Interviewer: How does a binder satisfy a site where greasy side chains, exposed backbone and charged groups all lie close together?

Designer: It has to cover the hydrophobic parts while offering partners to the polar groups it takes away from water. That is the problem on ribosomal RNA large subunit methyltransferase H. All structures and binding outcomes here are computed, not measured.

Interviewer: The target sequence is: MALKLKILTVGTPDRWAKSAVEHWRRRIEVFAEIELDFLRIHRKHKPSDVILKRMGDYPVALTITGEQLTSRDWAKFLERAKFENFSPVFIIGGADGLPRDVIEKCRRKISLAPITLQHEVALIVLMEQIFRGLSINAGTPYHRHSDDIGGK

The starting minibinder, 70 residues long, is: SLEEFERRFNRDQLETLADVAYLIAEYAADDDDVDDEALREFVRRMLSDPDNPEDAEALLQYVRRYFRNN

This is the structural model for those sequences.
């Protein structure tokens, strides 16, 4: 069974971001199924209510204070998801970040960077880090700083 | 300082940020080469926190060094 991934992000990407997102989506799709869900939250709805309904069984919060993963850490996580048959749902917040009740219900908290990224940039950074992890698991030479082979 | 900034990241995170900055600048440049002003603007847009202007400058310095070496 193929590895299935989902990304929930609040807002829609600008034109430049759509091109970059498509660039990485094609690369990820060599190794995994990936769904992008661009949430539109009306002013009358609580953002947390909308997100909670879509989080699935393995929600992963992307927060500045989460665990900072190396590419090999990403590879291990994605390999575990495949062999333990769960589908991670990565959640990127909007300008105000993720609601605390959403974060509290996530199975894991990951930091893409210890700086606050604009949400479209966070999406592209996430997709590249996923691809680096998938490439490591597949044994393909994308990860440029593989200390285990060249620099051991 | 740039060194203090870099210490907050692992190496893979820094590489990803530099690659993304380059990709974004390339998409914005159309037929032109990426220039320094375009790169400054995209680094500024990468960061959403106005309370950390030092982070924007440090990231820009890192990305410039990355491009110079590649």
């Amino acid at each position: 069974m193929a590895l299935k991934l989902k990304i929930l992000t609040v807002g829609t990407p600008d034109r430049w971001a759509k091109s970059a997102v498509e660039h990485w989506r094609r690369r990820i799709e060599v190794f995994a199924e990936i769904e992008l869900d661009f949430l539109r939250i009306h002013r009358k709805h609580k953002p947390s209510d909308v997100i909670l309904k879509r989080m699935g069984d393995y929600p992963v919060a992307l927060t500045i204070t989460g665990e900072q993963l190396t590419s090999r850490d990403w590879a291990k996580f994605l390999e575990r998801a495949k062999f333990e048959n769960f589908s991670p749902v990565f959640i990127i917040g909007g300008a105000d970040g993720l609601p605390r009740d959403v974060i509290e219900k996530c199975r894991r908290k990951i930091s893409l960077a210890p700086i606050t990224l604009q949400h479209e940039v966070a999406l592209i950074v996430l997709m590249e880090q996923i691809f680096r992890g998938l490439s490591i698991n597949a044994g393909t030479p994308y990860h440029r700083h593989s200390d285990d082979i060249g620099g051991k | 300082s740039l060194e203090e900034f870099e210490r907050r990241f692992n190496r893979d995170q820094l590489e990803t940020l530099a690659d993304v900055a380059y990709l974004i600048a390339e998409y914005a440049a159309d037929d032109d080469d990426v220039d320094d002003e375009a790169l400054r603007e995209f680094v500024r847009r990468m960061l959403s926190d106005p309370d950390n202007p030092e982070d924007a400058e440090a990231l820009l310095q890192y990305v410039r060094r990355y491009f110079r070496n590649n």

Each step mutates the parent, the best binder so far. Is weaker binding predicted with serine in place of Thr16 and arginine in place of Tyr66?

Designer: Thr16, on the binder's second helix, touches target Val125, Glu128 and Gln129 and hydrogen-bonds to Arg132; Tyr66, on its fourth, grazes target Arg144. Comparable binding is anticipated, so the parent stays. Ser16 bonds to target Glu128 and Arg132, while Arg66 has no steady partner. Gains and losses may cancel.

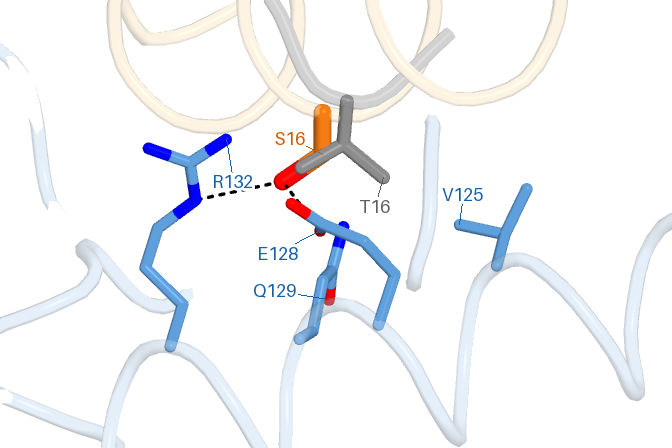
Serine (orange) in place of Thr16 (gray), with target Val125, Glu128, Gln129 and Arg132 (blue). The close-ups each come from a single predicted structure, whose polar contacts are dashed; the text goes by what most predictions agree on, which may be fewer bonds.

Interviewer: Should I worry about asparagine in place of Arg11, which has no steady contact, and tyrosine in place of Thr16?

Designer: Yes, predicted binding is far worse, with no reliable pose. The ring is probably too bulky for the space against the target helix.

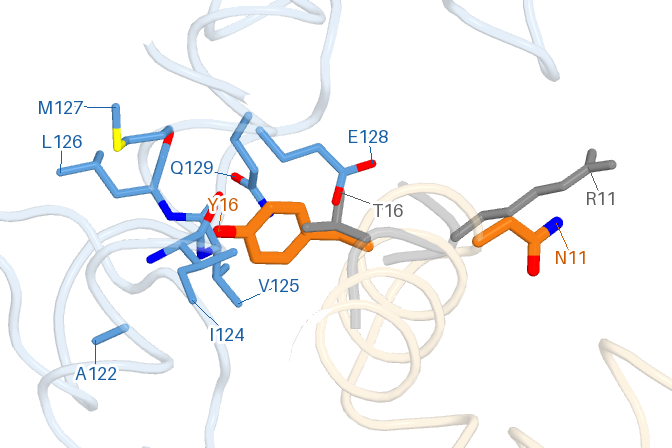
Tyrosine in place of Thr16 and asparagine in place of Arg11, overlaid on the parent's pose near target Val125, Glu128 and Gln129.

Interviewer: Is affinity expected to rise with tyrosine in place of Asp49 and arginine in place of Leu59?

Designer: Loop residue Asp49 rests on target Thr116; Leu59, in helix four, grazes target Ile115. A large decrease is expected. No convincing complex emerges to explain it, though arginine might disturb the binder's own packing.

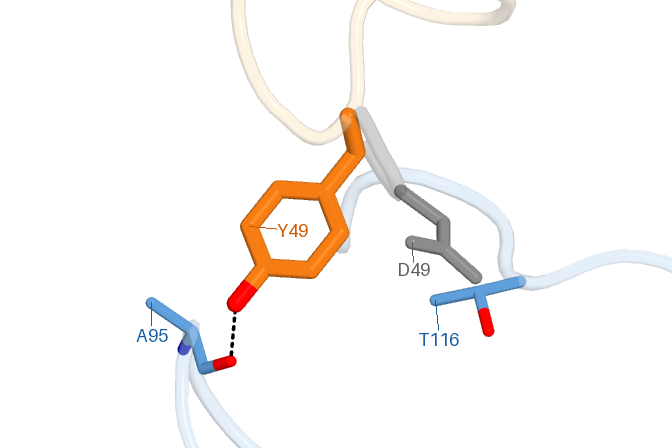
Tyrosine in place of Asp49, with target Ala95 and Thr116.

Interviewer: Is serine in place of Thr16 predicted to weaken binding alongside threonine in place of Asp35, a loop residue without steady target contact?

Designer: No, better binding is anticipated, and this becomes the parent. Ser16 bonds to target Glu128, and binder Leu17, Val20 and Leu23 gain packing, although binder Glu15 loses its salt bridge. The smaller side chain may let the helix settle closer. Thr35 makes no steady contact but could contribute indirectly.

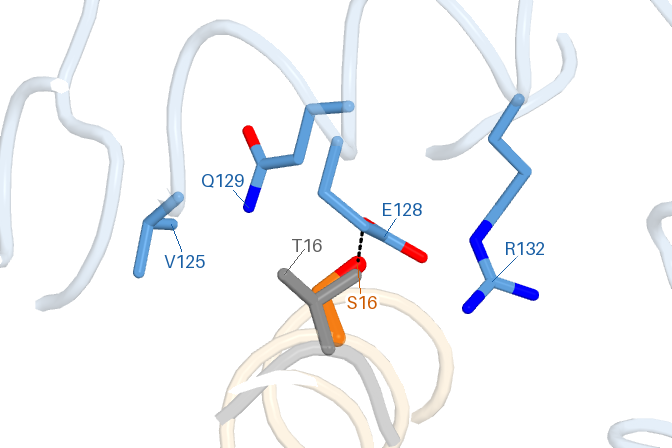
Serine in place of Thr16, with target Val125, Glu128, Gln129 and Arg132.

Interviewer: Might threonine in place of both Asn10 and Ser16 wreck predicted binding?

Designer: Loop residue Asn10 bonds to the backbone of target Leu69 and touches Thr70; Ser16 holds target Glu128. Binding is predicted to worsen greatly. Thr10 lacks that backbone bond, and although Thr16 adds hydrogen bonds, binder Leu17 leaves target Val125. Close fit may matter more than extra bonds.

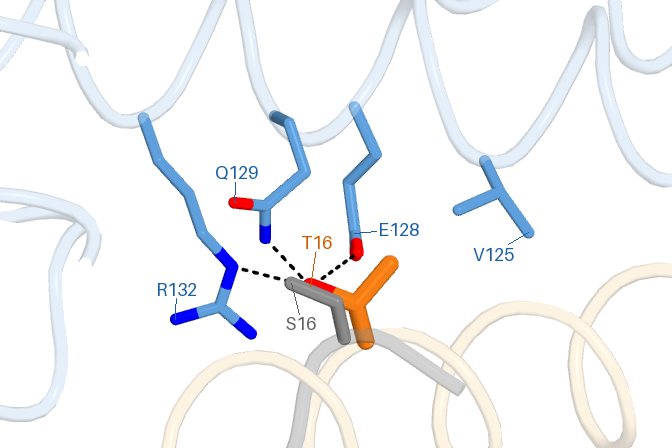
Threonine in place of Ser16, with target Val125, Glu128, Gln129 and Arg132.

Interviewer: Are alanine in place of Phe9 and serine in place of Glu15 expected to increase affinity?

Designer: Phe9, in a loop, covers target Ala113, Pro114 and Ile115; Glu15, in helix two, only brushes target Arg132. A large decrease is expected. Ala9 reaches just Pro114, probably leaving that hydrophobic patch poorly covered.

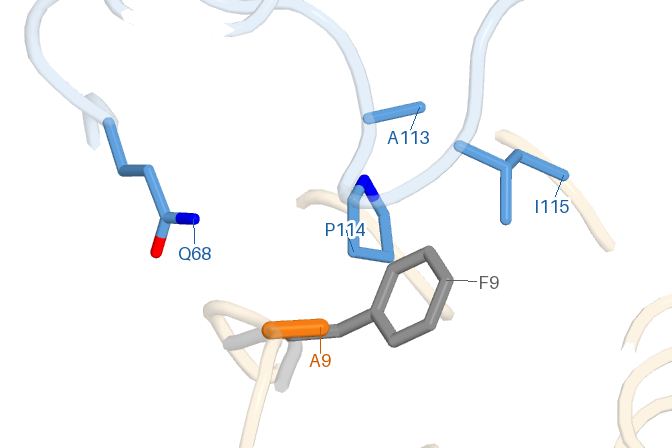
Alanine in place of Phe9, with target Gln68, Ala113, Pro114 and Ile115.

Interviewer: Would one anticipate poorer binding with serine in place of Met46 and phenylalanine in place of Asp55?

Designer: Met46, in helix three, lies on target Val121 and pairs backbones with Gln118; Asp55, in helix four, skims target Ile115. Yes, weaker binding is predicted. Ser46 keeps both contacts and Phe55 meets Ile115, but binder Asp12 and Leu17 each lose an interaction. Serine may also bury less surface.

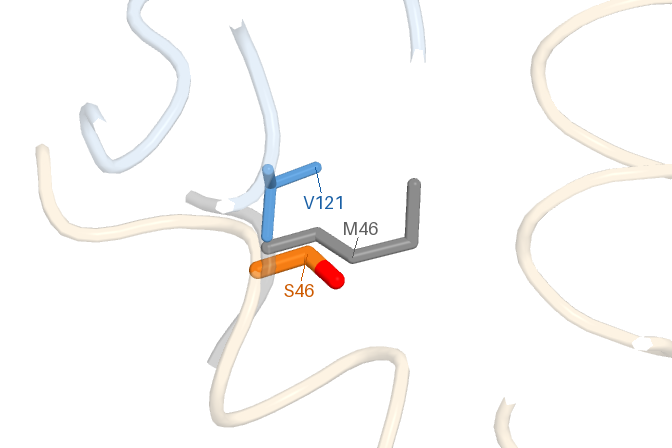
Serine in place of Met46, with target Val121.

Interviewer: Is there cause for concern over glutamine in place of Arg11 and phenylalanine in place of Gln13?

Designer: Both are in helix two. Arg11 has no steady partner, while Gln13 hydrogen-bonds to target Gln68 and the backbone of Ser111 and Leu112. Yes, predicted binding falls sharply, with no dependable pose. A phenyl ring cannot supply those bonds, which is the likely cause.

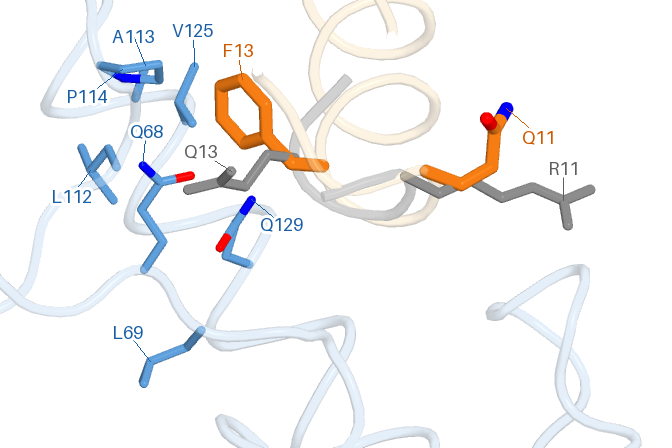
Phenylalanine in place of Gln13 and glutamine in place of Arg11, with target Gln68, Leu69 and Leu112.

Interviewer: Is a gain expected from tryptophan in place of Glu15, near target Arg132, and tyrosine in place of Leu47, which sits against target Ile115 from helix three?

Designer: No, a decrease is expected. Trp15 reaches target His143 and His145, but Tyr47 hardly meets Ile115. The new contacts apparently fail to repay the lost hydrophobic fit.

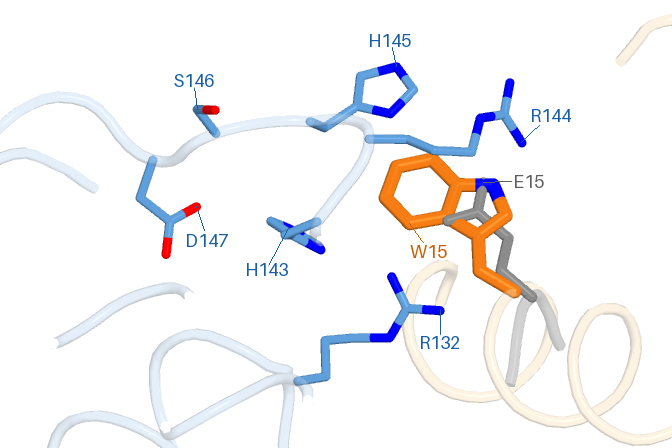
Tryptophan in place of Glu15, with target Arg132, His143 and His145.

Interviewer: Would predicted binding suffer with lysine in place of Leu47, that partner of target Ile115, and phenylalanine in place of Tyr66, now grazing target Ser146?

Designer: Yes, much weaker binding is predicted. Neither new residue holds a contact, and binder Ser48 loses its backbone bond to target Thr116. A charge probably suits this greasy spot poorly.

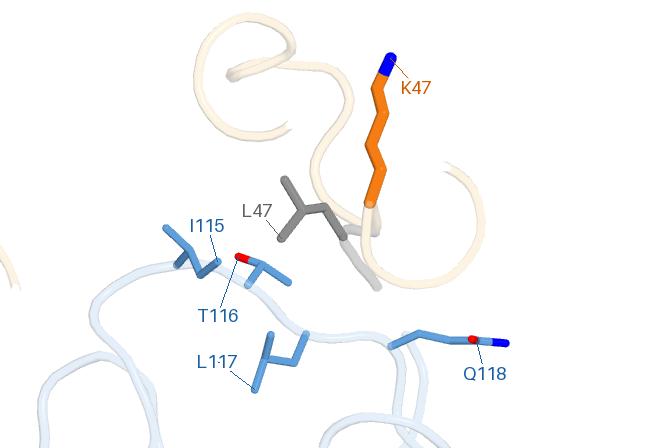
Lysine in place of Leu47, with target Ile115, Thr116, Leu117 and Gln118.

Interviewer: Should I worry about threonine in place of Asn10 and lysine in place of Arg45?

Designer: Asn10 holds the target's Leu69 backbone; Arg45, in helix three, brushes target Gln118 and Val121. No, predicted binding is about the same, and the parent stays. This time Thr10 keeps the backbone bond, and Lys45 stays peripheral. That suggests the earlier double-threonine loss owed much to position 16.

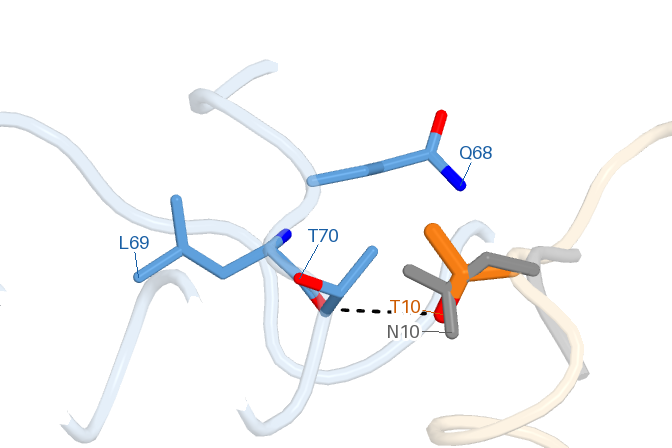
Threonine in place of Asn10, with target Gln68, Leu69 and Thr70.

Interviewer: Is affinity expected to increase with glutamine in place of Glu15 and histidine in place of Leu17?

Designer: Glu15 is at the interface's fringe, whereas Leu17, on the same helix, nestles against target Leu117 and Val125. No, a steep decrease is expected, and the pose becomes uncertain. Polar histidine probably fits badly between those hydrocarbon side chains.

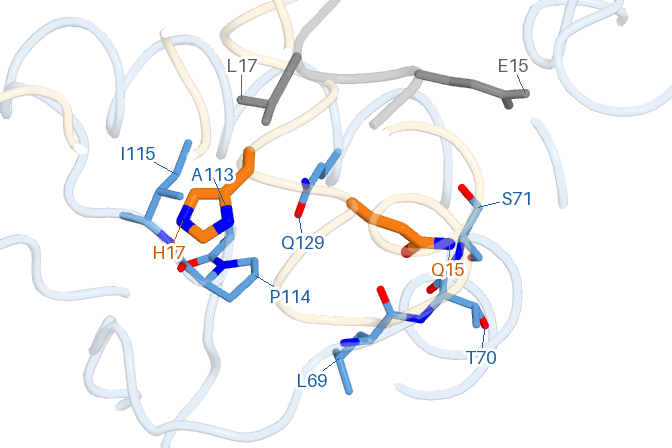
Histidine in place of Leu17 and glutamine in place of Glu15, overlaid on the parent's pose near target Leu69, Ile115 and Gln129.

Interviewer: Is weaker binding expected with serine in place of Asn10 and phenylalanine in place of Tyr27?

Designer: Asn10 bonds to target Leu69; Tyr27, in helix two, lies on target Ser19, Ala20 and His23, hydrogen-bonding to the histidine. Yes, far weaker binding is predicted. Phe27 keeps the packing without the bond, and Ser10 scarcely reaches the target. Either lost bond could be responsible.

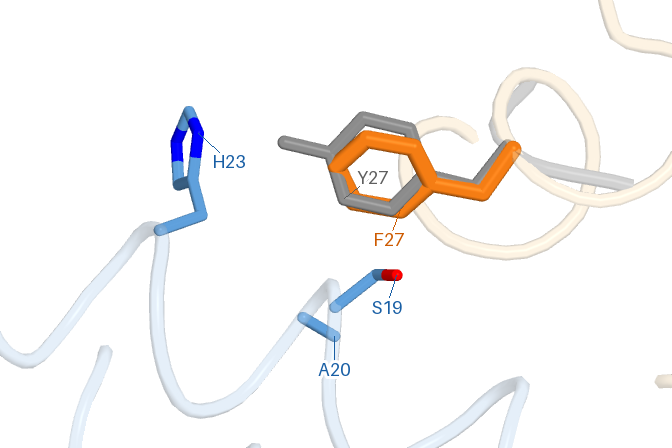
Phenylalanine in place of Tyr27, with target Ser19, Ala20 and His23.

Interviewer: Could isoleucine in place of Gln13 and proline in place of Leu17 spoil modelled binding?

Designer: Gln13 bonds to the target's loops, and Leu17 meets target Leu117 and Val125. Yes, binding is predicted to worsen greatly, leaving no trustworthy pose. Isoleucine's side chain cannot hydrogen-bond and proline tends to break helices, so either might suffice.

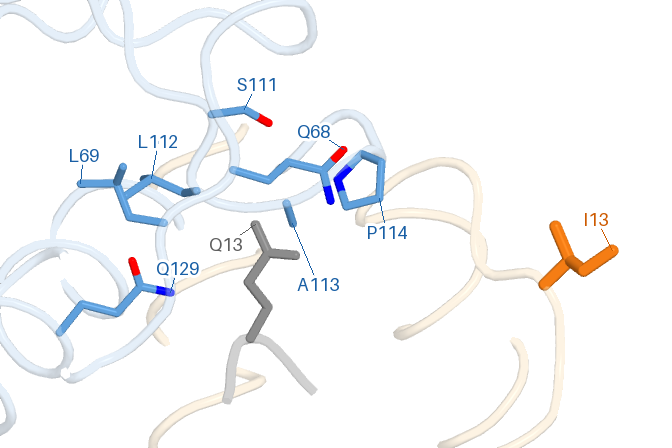
Isoleucine in place of Gln13, overlaid on the parent's pose near target Gln68, Ser111 and Leu112.

Interviewer: Are histidine in place of Arg8 and tyrosine in place of Phe9 expected to raise affinity?

Designer: Arg8, in helix one, touches target Pro114 and bonds through its own backbone to target Gln68; Phe9 covers target Ala113 through Ile115. No, a large drop is expected. His8 loses the Gln68 bond, as does binder Gln13, and Tyr9 leaves Ala113. This corner seems sensitive to shape, though the two effects cannot be separated.

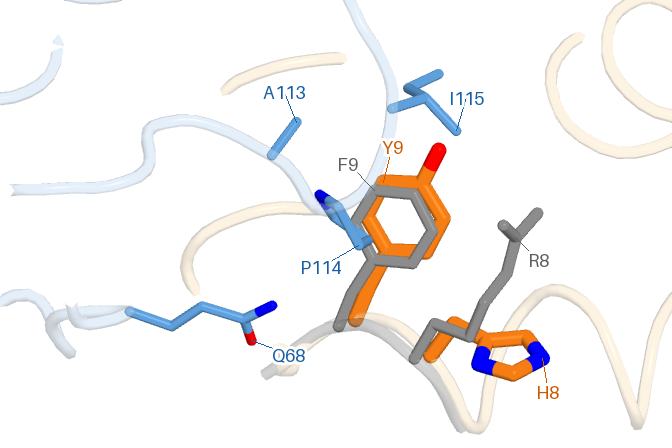
Tyrosine in place of Phe9 and histidine in place of Arg8, with target Gln68, Ala113, Pro114 and Ile115.

Interviewer: Is the binder expected to hold less well with glutamate in place of Asp12 and methionine in place of Asp55?

Designer: Asp12, in helix two, touches target Thr70 and hydrogen-bonds to Ser71; Asp55 skims target Ile115. Yes, much weaker binding is predicted. Glu12 keeps its contacts and Met55 meets Ile115, yet binder Arg8 and Gln13 lose their bonds to target Gln68. The longer side chains may nudge the binder out of position.

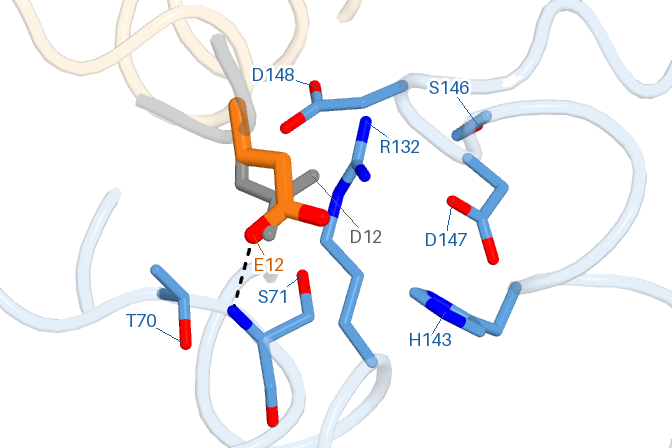
Glutamate in place of Asp12, with target Thr70, Ser71 and Arg132.

Interviewer: Should I worry about leucine in place of Ile24 and alanine in place of Pro50?

Designer: Ile24, in helix two, contacts target Trp16 and Ile124; loop residue Pro50 has no steady partner. No, binding is predicted to improve, and this becomes the parent. Leu24 retains only Trp16, and Ala50 grazes target Thr116, so the contacts don't explain the gain.

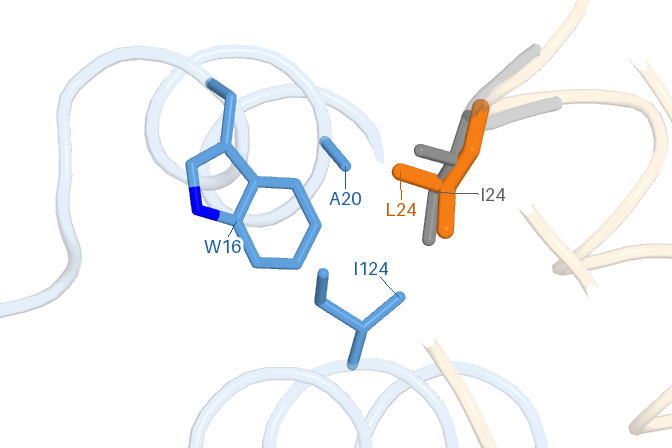
Leucine in place of Ile24, with target Trp16, Ala20 and Ile124.

Interviewer: Which design comes out best overall?

Designer: That one, carrying Ser16, Leu24, Thr35 and Ala50. It is predicted to bind far better than the start, with a confidently modelled interface. Its sequence is: SLEEFERRFNRDQLESLADVAYLLAEYAADDDDVTDEALREFVRRMLSDADNPEDAEALLQYVRRYFRNN

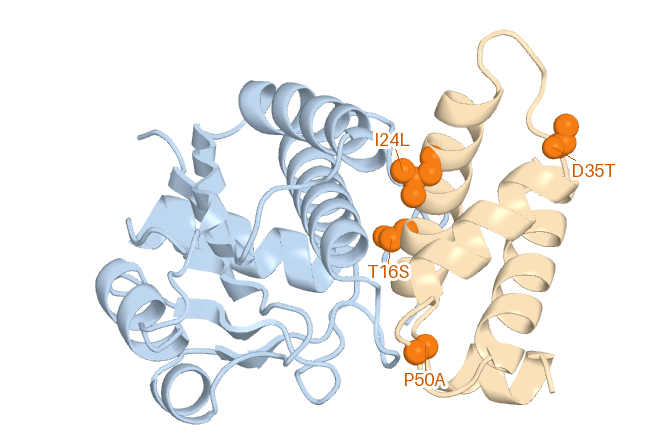
The final complex, with the target pale blue, the binder pale orange and side chains that differ from the start as orange spheres.

Interviewer: So what does this target want from a binder?

Designer: Mutations come in pairs here, so individual preferences are inferences. The predictions favor an interface carried by the binder's second helix and the residues just before it.

On the polar side, they favor binder Gln13 reaching the target backbone, short acidic Asp12 against target Ser71, and asparagine or threonine at position 10, provided it bonds to target Leu69. Position 16 does best with a small hydroxyl side chain, serine, facing target Glu128.

On the hydrophobic side, they favor binder Phe9 over target Ala113 through Ile115, with binder Arg8 alongside. Binder Leu17 belongs against target Leu117 and Val125, binder Leu24 on target Trp16, and binder Met46 and Leu47 on target Val121 and Ile115. Keeping binder Tyr27 is also prudent.

They disfavor bulk at binder position 16, polar residues at 17 or 47, proline within helix two, and nonpolar replacements at 13. Extra contacts at the rim do not appear to compensate for disturbing the central packing or the hydrogen bonds around target Gln68.